Mutating a nanobody against the hydrogenase assembly protein HupF

Target, HupF from Candidatus Aeolococcaceae (possibly a single domain): MSESVCRDQVCITCSDQLLEVVVTAVSPDGSTAMATCDGVGCEVSIDLLDDVVAGEHLLAHGGVALQRGTVAAGR

Starting nanobody: QVQLQESGGGLVQAGGSLRLSCAASGRTDNIILTGWFRQAPGKEREFVAAISSSGGSSYDADSVKGRFAISRDNAKNTVYLQMNSLKPEDTAVYYCAAISRRDDSSYPGYDAYWGQGTQVTVSS

The site on HupF combines strand residues Ser45, His61, Val64, Leu66 and Gln67 with loop residues including Asp16 to Leu18, Asp47 to Asp50 and Gly62. Both the CDRs and the framework of the nanobody meet it. Numbering is sequential along each chain, with no antibody scheme.

All structures here are generated by a model, and all binding effects are predicted from them, not measured. Each round mutates the parent, meaning the best nanobody so far. Mutated residues are always the binder's, and the partners they touch are the target's.

1. Leucine 33 to isoleucine in CDR1 is paired with isoleucine 99 to methionine in CDR3. Leu33 rests on target Leu66, and Ile99 on Leu48 and Val64. The design ranks level with the parent, which stays. Both replacements keep those contacts and Ile33 adds His61, so these hydrophobic swaps seem tolerated.

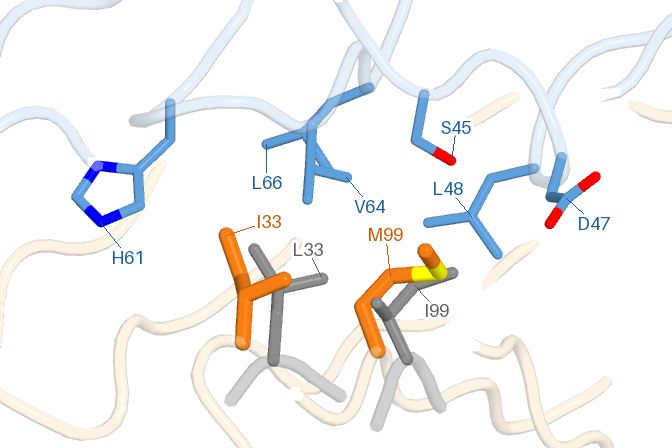
Leucine 33 to isoleucine and isoleucine 99 to methionine near target Leu48, Val64 and Leu66, with old side chains gray, new ones orange and target residues blue. Throughout, dashed lines are the polar contacts of just the one model drawn; the discussion ignores those that don't recur across predictions.

2. Leucine 33 to isoleucine returns, now with isoleucine 99 to tyrosine, changing the same hydrophobic contacts. This ranks worse, and no reliable pose emerges. Only position 99 differs from round 1, suggesting that a rigid ring fits poorly where flexible methionine is accepted.

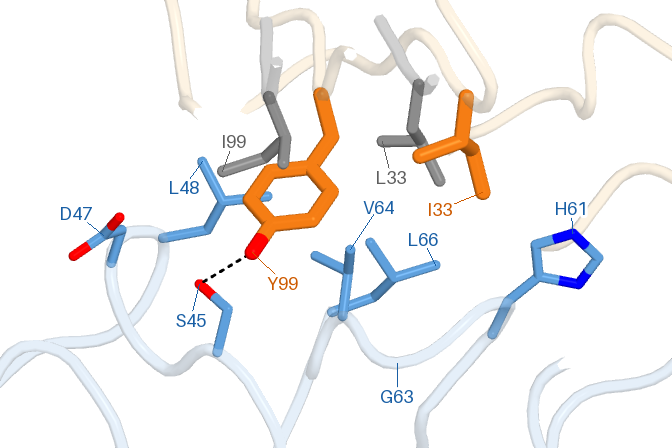
Leucine 33 to isoleucine and isoleucine 99 to tyrosine, near target Leu48, Val64 and Leu66.

3. Serine 52 to isoleucine in CDR2 comes with proline 108 to glutamate in CDR3. Neither original residue has a steady target contact. The result is superior by the score and becomes the parent. Ile52 lies against target His61, binder Tyr110 gains Val64, and Glu108 finds no steady partner. Covering the histidine ring plausibly helps, though neither mutation is tested alone.

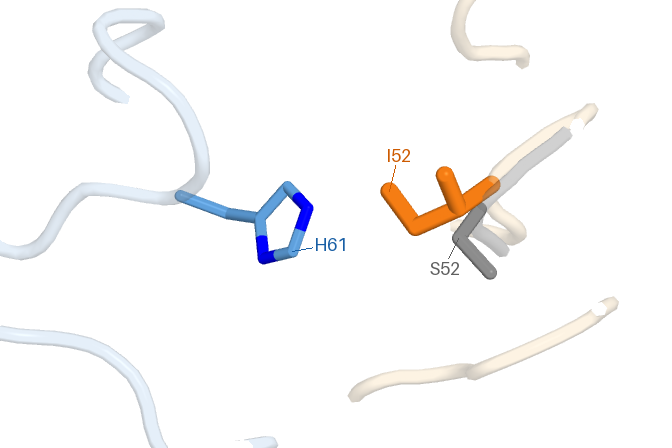
Serine 52 to isoleucine, beside target His61.

4. Isoleucine 99 to leucine and tyrosine 110 to glutamine alter two CDR3 residues that touch target Val64, with Ile99 also on Leu48. The modelled interaction gets much weaker. There is no dependable pose to inspect, but reshaping one side chain and removing the other's ring may uncover this hydrophobic patch.

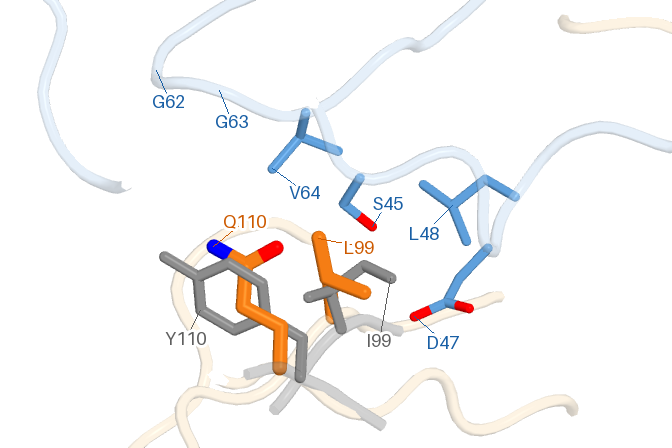
Isoleucine 99 to leucine and tyrosine 110 to glutamine, near target Leu48 and Val64.

5. Next are tyrosine 59 to arginine and alanine 112 to serine. Tyr59, in CDR2, lies along target Asp16, Gln17 and Leu18 and hydrogen-bonds to His61, while Ala112, in CDR3, touches Asp47. The pair is inferior by the score. The pose shifts, and Arg59 loses both Asp16 and the bond to His61. Ser112 makes new hydrogen bonds to Asp47, which apparently do not compensate.

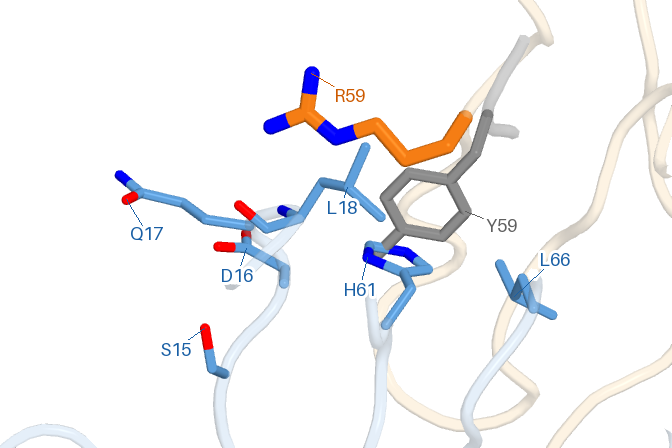
Tyrosine 59 to arginine, near target Asp16, Gln17, Leu18 and His61.

6. Within CDR3, the mutations are serine 100 to alanine and aspartate 111 to proline. Ser100 has no steady partner, and Asp111 only grazes target Asp47. The design ranks worse. Their contacts are unchanged, but binder Tyr110 trades Val64 for a backbone hydrogen bond to Ser45, so altered loop shape may be the cause.

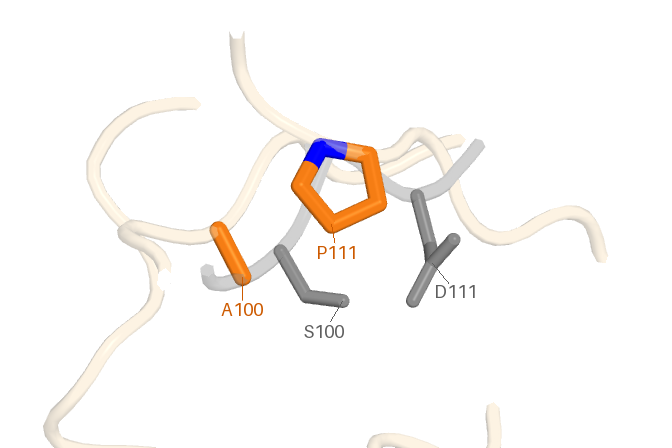
Serine 100 to alanine and aspartate 111 to proline, with no target residue close enough to draw.

7. Isoleucine 52 to valine shortens the residue on target His61, and alanine 112 to isoleucine enlarges the one on Asp47. The outcome is far inferior by the score, with no trustworthy pose. Crowding at Asp47, reduced cover of His61, or both could be responsible.

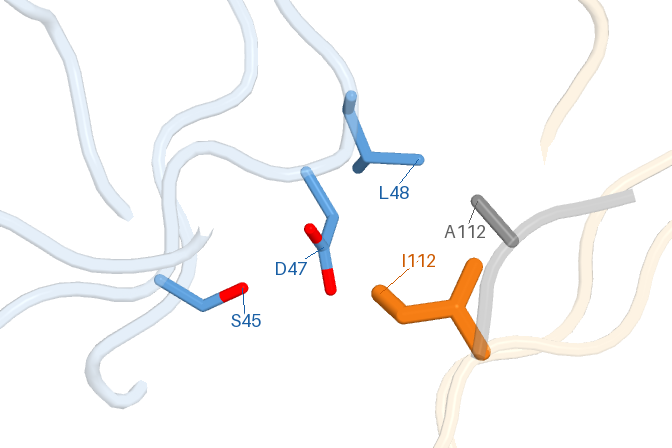
Alanine 112 to isoleucine, near target Ser45, Asp47 and Leu48.

8. Tyrosine 59 to leucine goes with tyrosine 110 to phenylalanine. The first tyrosine spans target Asp16 to Leu18 and His61, and the second touches Val64. The modelled interaction gets weaker. Leu59 keeps only Leu18 and His61, with no hydrogen bond, while Phe110 leaves Val64 for target Thr32 and Ser45. Both hydroxyls are gone, and either loss could matter.

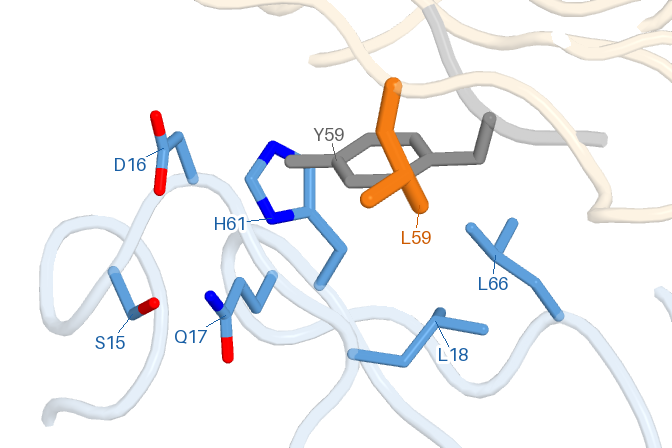
Tyrosine 59 to leucine, near target Asp16, Gln17, Leu18 and His61.

9. Isoleucine 32 to tyrosine in CDR1 accompanies serine 57 to aspartate in CDR2. In the parent, Ile32 just brushes target Val64, and Ser57 hydrogen-bonds to Asp16. This ranks better and is the new parent. Tyr32 covers His61, Gly62 and Val64, hydrogen-bonding to His61 and the Gly62 backbone, and binder Leu33 gains Val64. Asp57 sits near the like-charged Asp16, so the tyrosine is the likelier contributor.

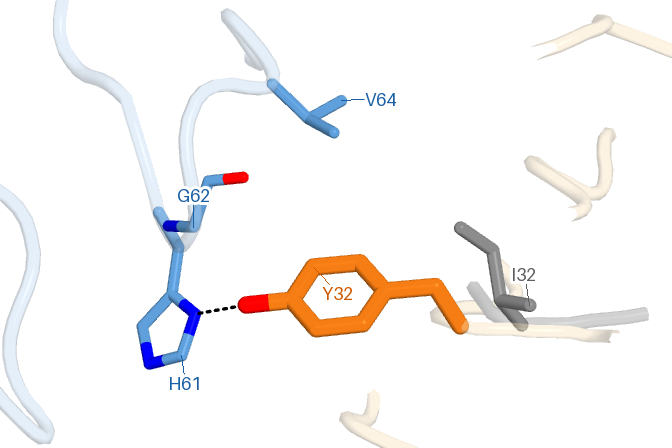
Isoleucine 32 to tyrosine, beside target His61, Gly62 and Val64.

10. Aspartate 57 to lysine reverses the charge beside target Asp16, and isoleucine 99 to leucine reshapes the residue on Leu48 and Val64. The design ranks far worse. Lys57 forms a salt bridge with Asp16 and Leu99 keeps both contacts, yet binder Tyr32 loses His61 and its bond to Gly62. Leu99 also appears in round 4, making it a suspect, though it is never isolated.

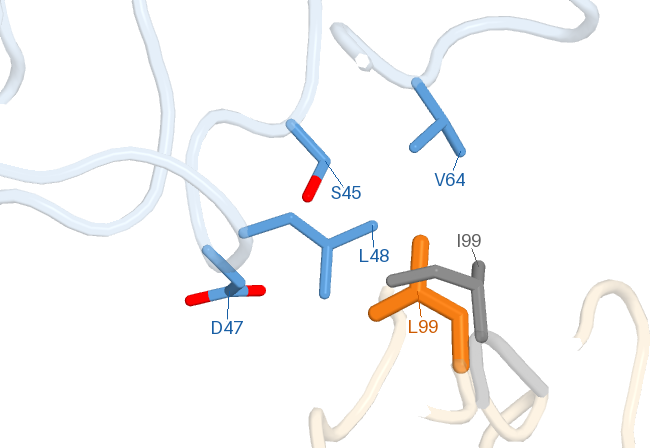
Isoleucine 99 to leucine, near target Leu48 and Val64.

11. Tyrosine 32 to methionine changes the residue bonded to target His61 and Gly62, while alanine 50 to leucine enlarges a CDR2 residue on Leu66. The modelled interaction gets much weaker, and the placement is uncertain. Methionine cannot replace the hydroxyl's bonds, and leucine may be too bulky.

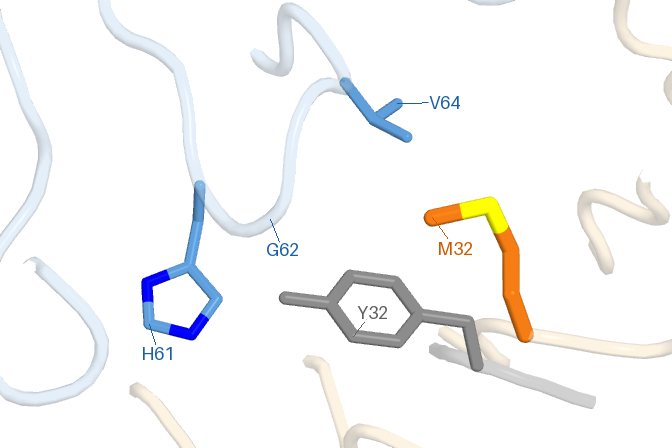
Tyrosine 32 to methionine, near target His61, Gly62 and Val64.

12. Tyrosine 32 to tryptophan is combined with glutamate 108 to tyrosine. Tyr32 sits on target His61, Gly62 and Val64, whereas Glu108 has no steady contact. By the score, this is far inferior. Trp32 covers the same residues without hydrogen bonds, Tyr108 reaches Glu43, and binder Leu33, Tyr59 and Tyr110 each lose an interaction. The larger ring may disturb its neighbours.

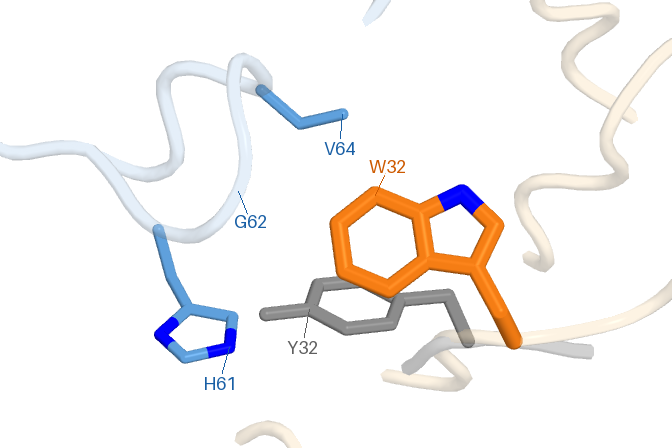
Tyrosine 32 to tryptophan, near target His61, Gly62 and Val64.

13. Alanine 50 to leucine, at target Leu66, now joins tyrosine 59 to lysine, at the Asp16 loop and His61. The pair ranks far worse. Leu50 adds His61, and Lys59 bonds to the Ser15 backbone but gives up Gln17, Leu18 and the bond to His61. Binder Tyr32 loses His61 and Leu33 loses Leu66, as though Leu50 were displacing them.

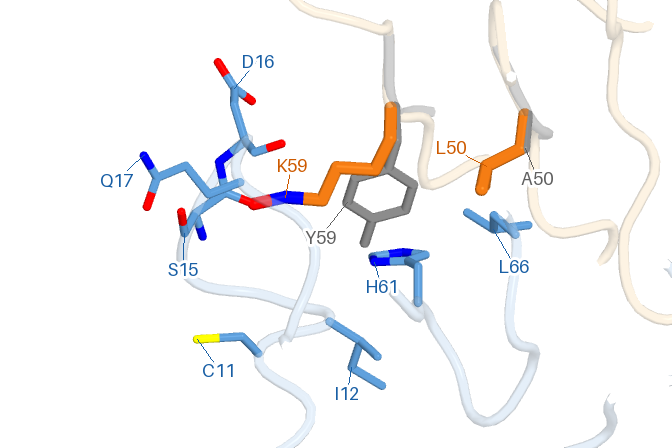
Alanine 50 to leucine and tyrosine 59 to lysine near target Ser15, Asp16, His61 and Leu66, with the old binder overlaid on the new pose.

14. Tyrosine 32 to tryptophan is tried with alanine 112 to tyrosine, replacing the residues on target His61 and Asp47, respectively. The modelled interaction gets far weaker, and no convincing pose results. Added bulk at either position could be the reason, in line with rounds 7 and 12.

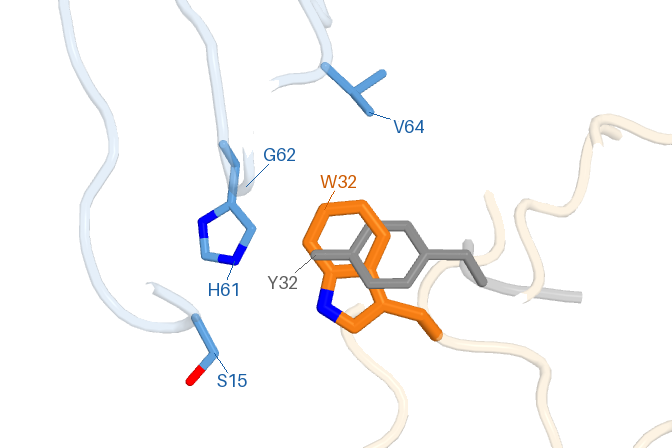
Tyrosine 32 to tryptophan, near target Ser15, His61, Gly62 and Val64.

15. Alanine 50 to phenylalanine comes with aspartate 111 to arginine. Ala50 touches target Leu66, and Asp111 is at the edge of Asp47. This is far inferior by the score. Phe50 reaches Leu18 and His61 as well, Arg111 still only skims Asp47, and binder Leu33 loses Val64. As with leucine, the extra contacts at position 50 may reflect crowding.

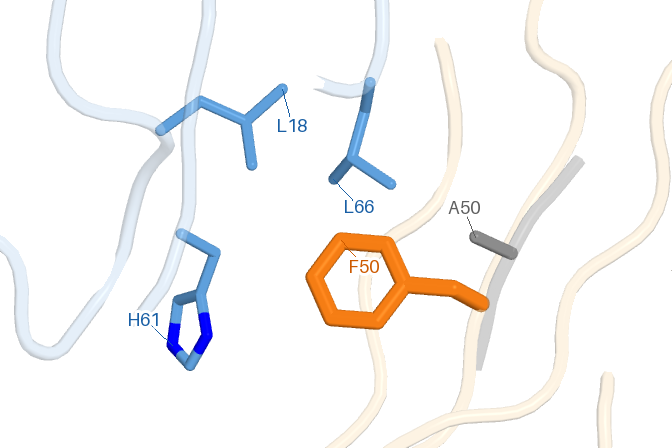
Alanine 50 to phenylalanine, near target Leu18, His61 and Leu66.

16. Tyrosine 32 to alanine and tyrosine 59 to phenylalanine change two residues that hydrogen-bond to target His61. The design ranks worse. Ala32 has no steady contact, while Phe59 still lies along Asp16 to Leu18 and His61 without hydrogen bonds. The lost bonds and lost surface probably both count.

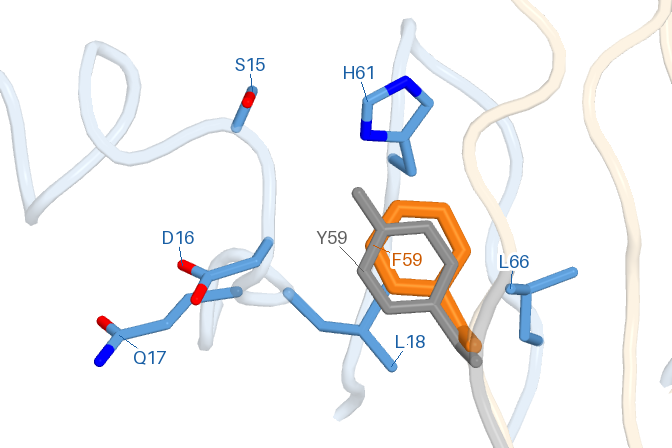
Tyrosine 59 to phenylalanine, near target Asp16, Gln17, Leu18 and His61.

The best design overall comes from round 9 and carries Tyr32, Ile52, Asp57 and Glu108. It ranks far better than the start, with moderate confidence in its predicted interface.

Final nanobody: QVQLQESGGGLVQAGGSLRLSCAASGRTDNIYLTGWFRQAPGKEREFVAAIISSGGDSYDADSVKGRFAISRDNAKNTVYLQMNSLKPEDTAVYYCAAISRRDDSSYEGYDAYWGQGTQVTVSS

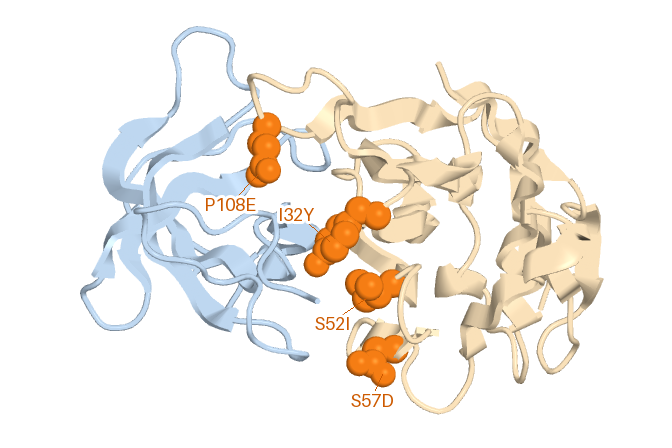
The final complex, with the target pale blue, the binder pale orange and side chains differing from the start as orange spheres.

The predictions favor surrounding target His61 with binder Tyr32, Ile52 and Tyr59. The tyrosines supply both a ring and hydrogen bonds, also reaching the target backbone at Gly62 and Asp16. Target Leu48, Val64 and Leu66 suit aliphatic residues at binder positions 33 and 99, with Tyr110 alongside. The framework, never mutated here, adds binder Phe37 and Trp114 on Leu48, Phe47 on Leu66 and Gln67, and an Arg45 salt bridge to target Asp50.

Since the mutations all come in pairs, the cautions are inferences. The predictions favor keeping binder positions 50 and 112 as small as alanine, and avoiding tryptophan at 32 and tyrosine or leucine at 99. A new salt bridge or extra contact does not appear to be worth disturbing the tyrosines around target His61.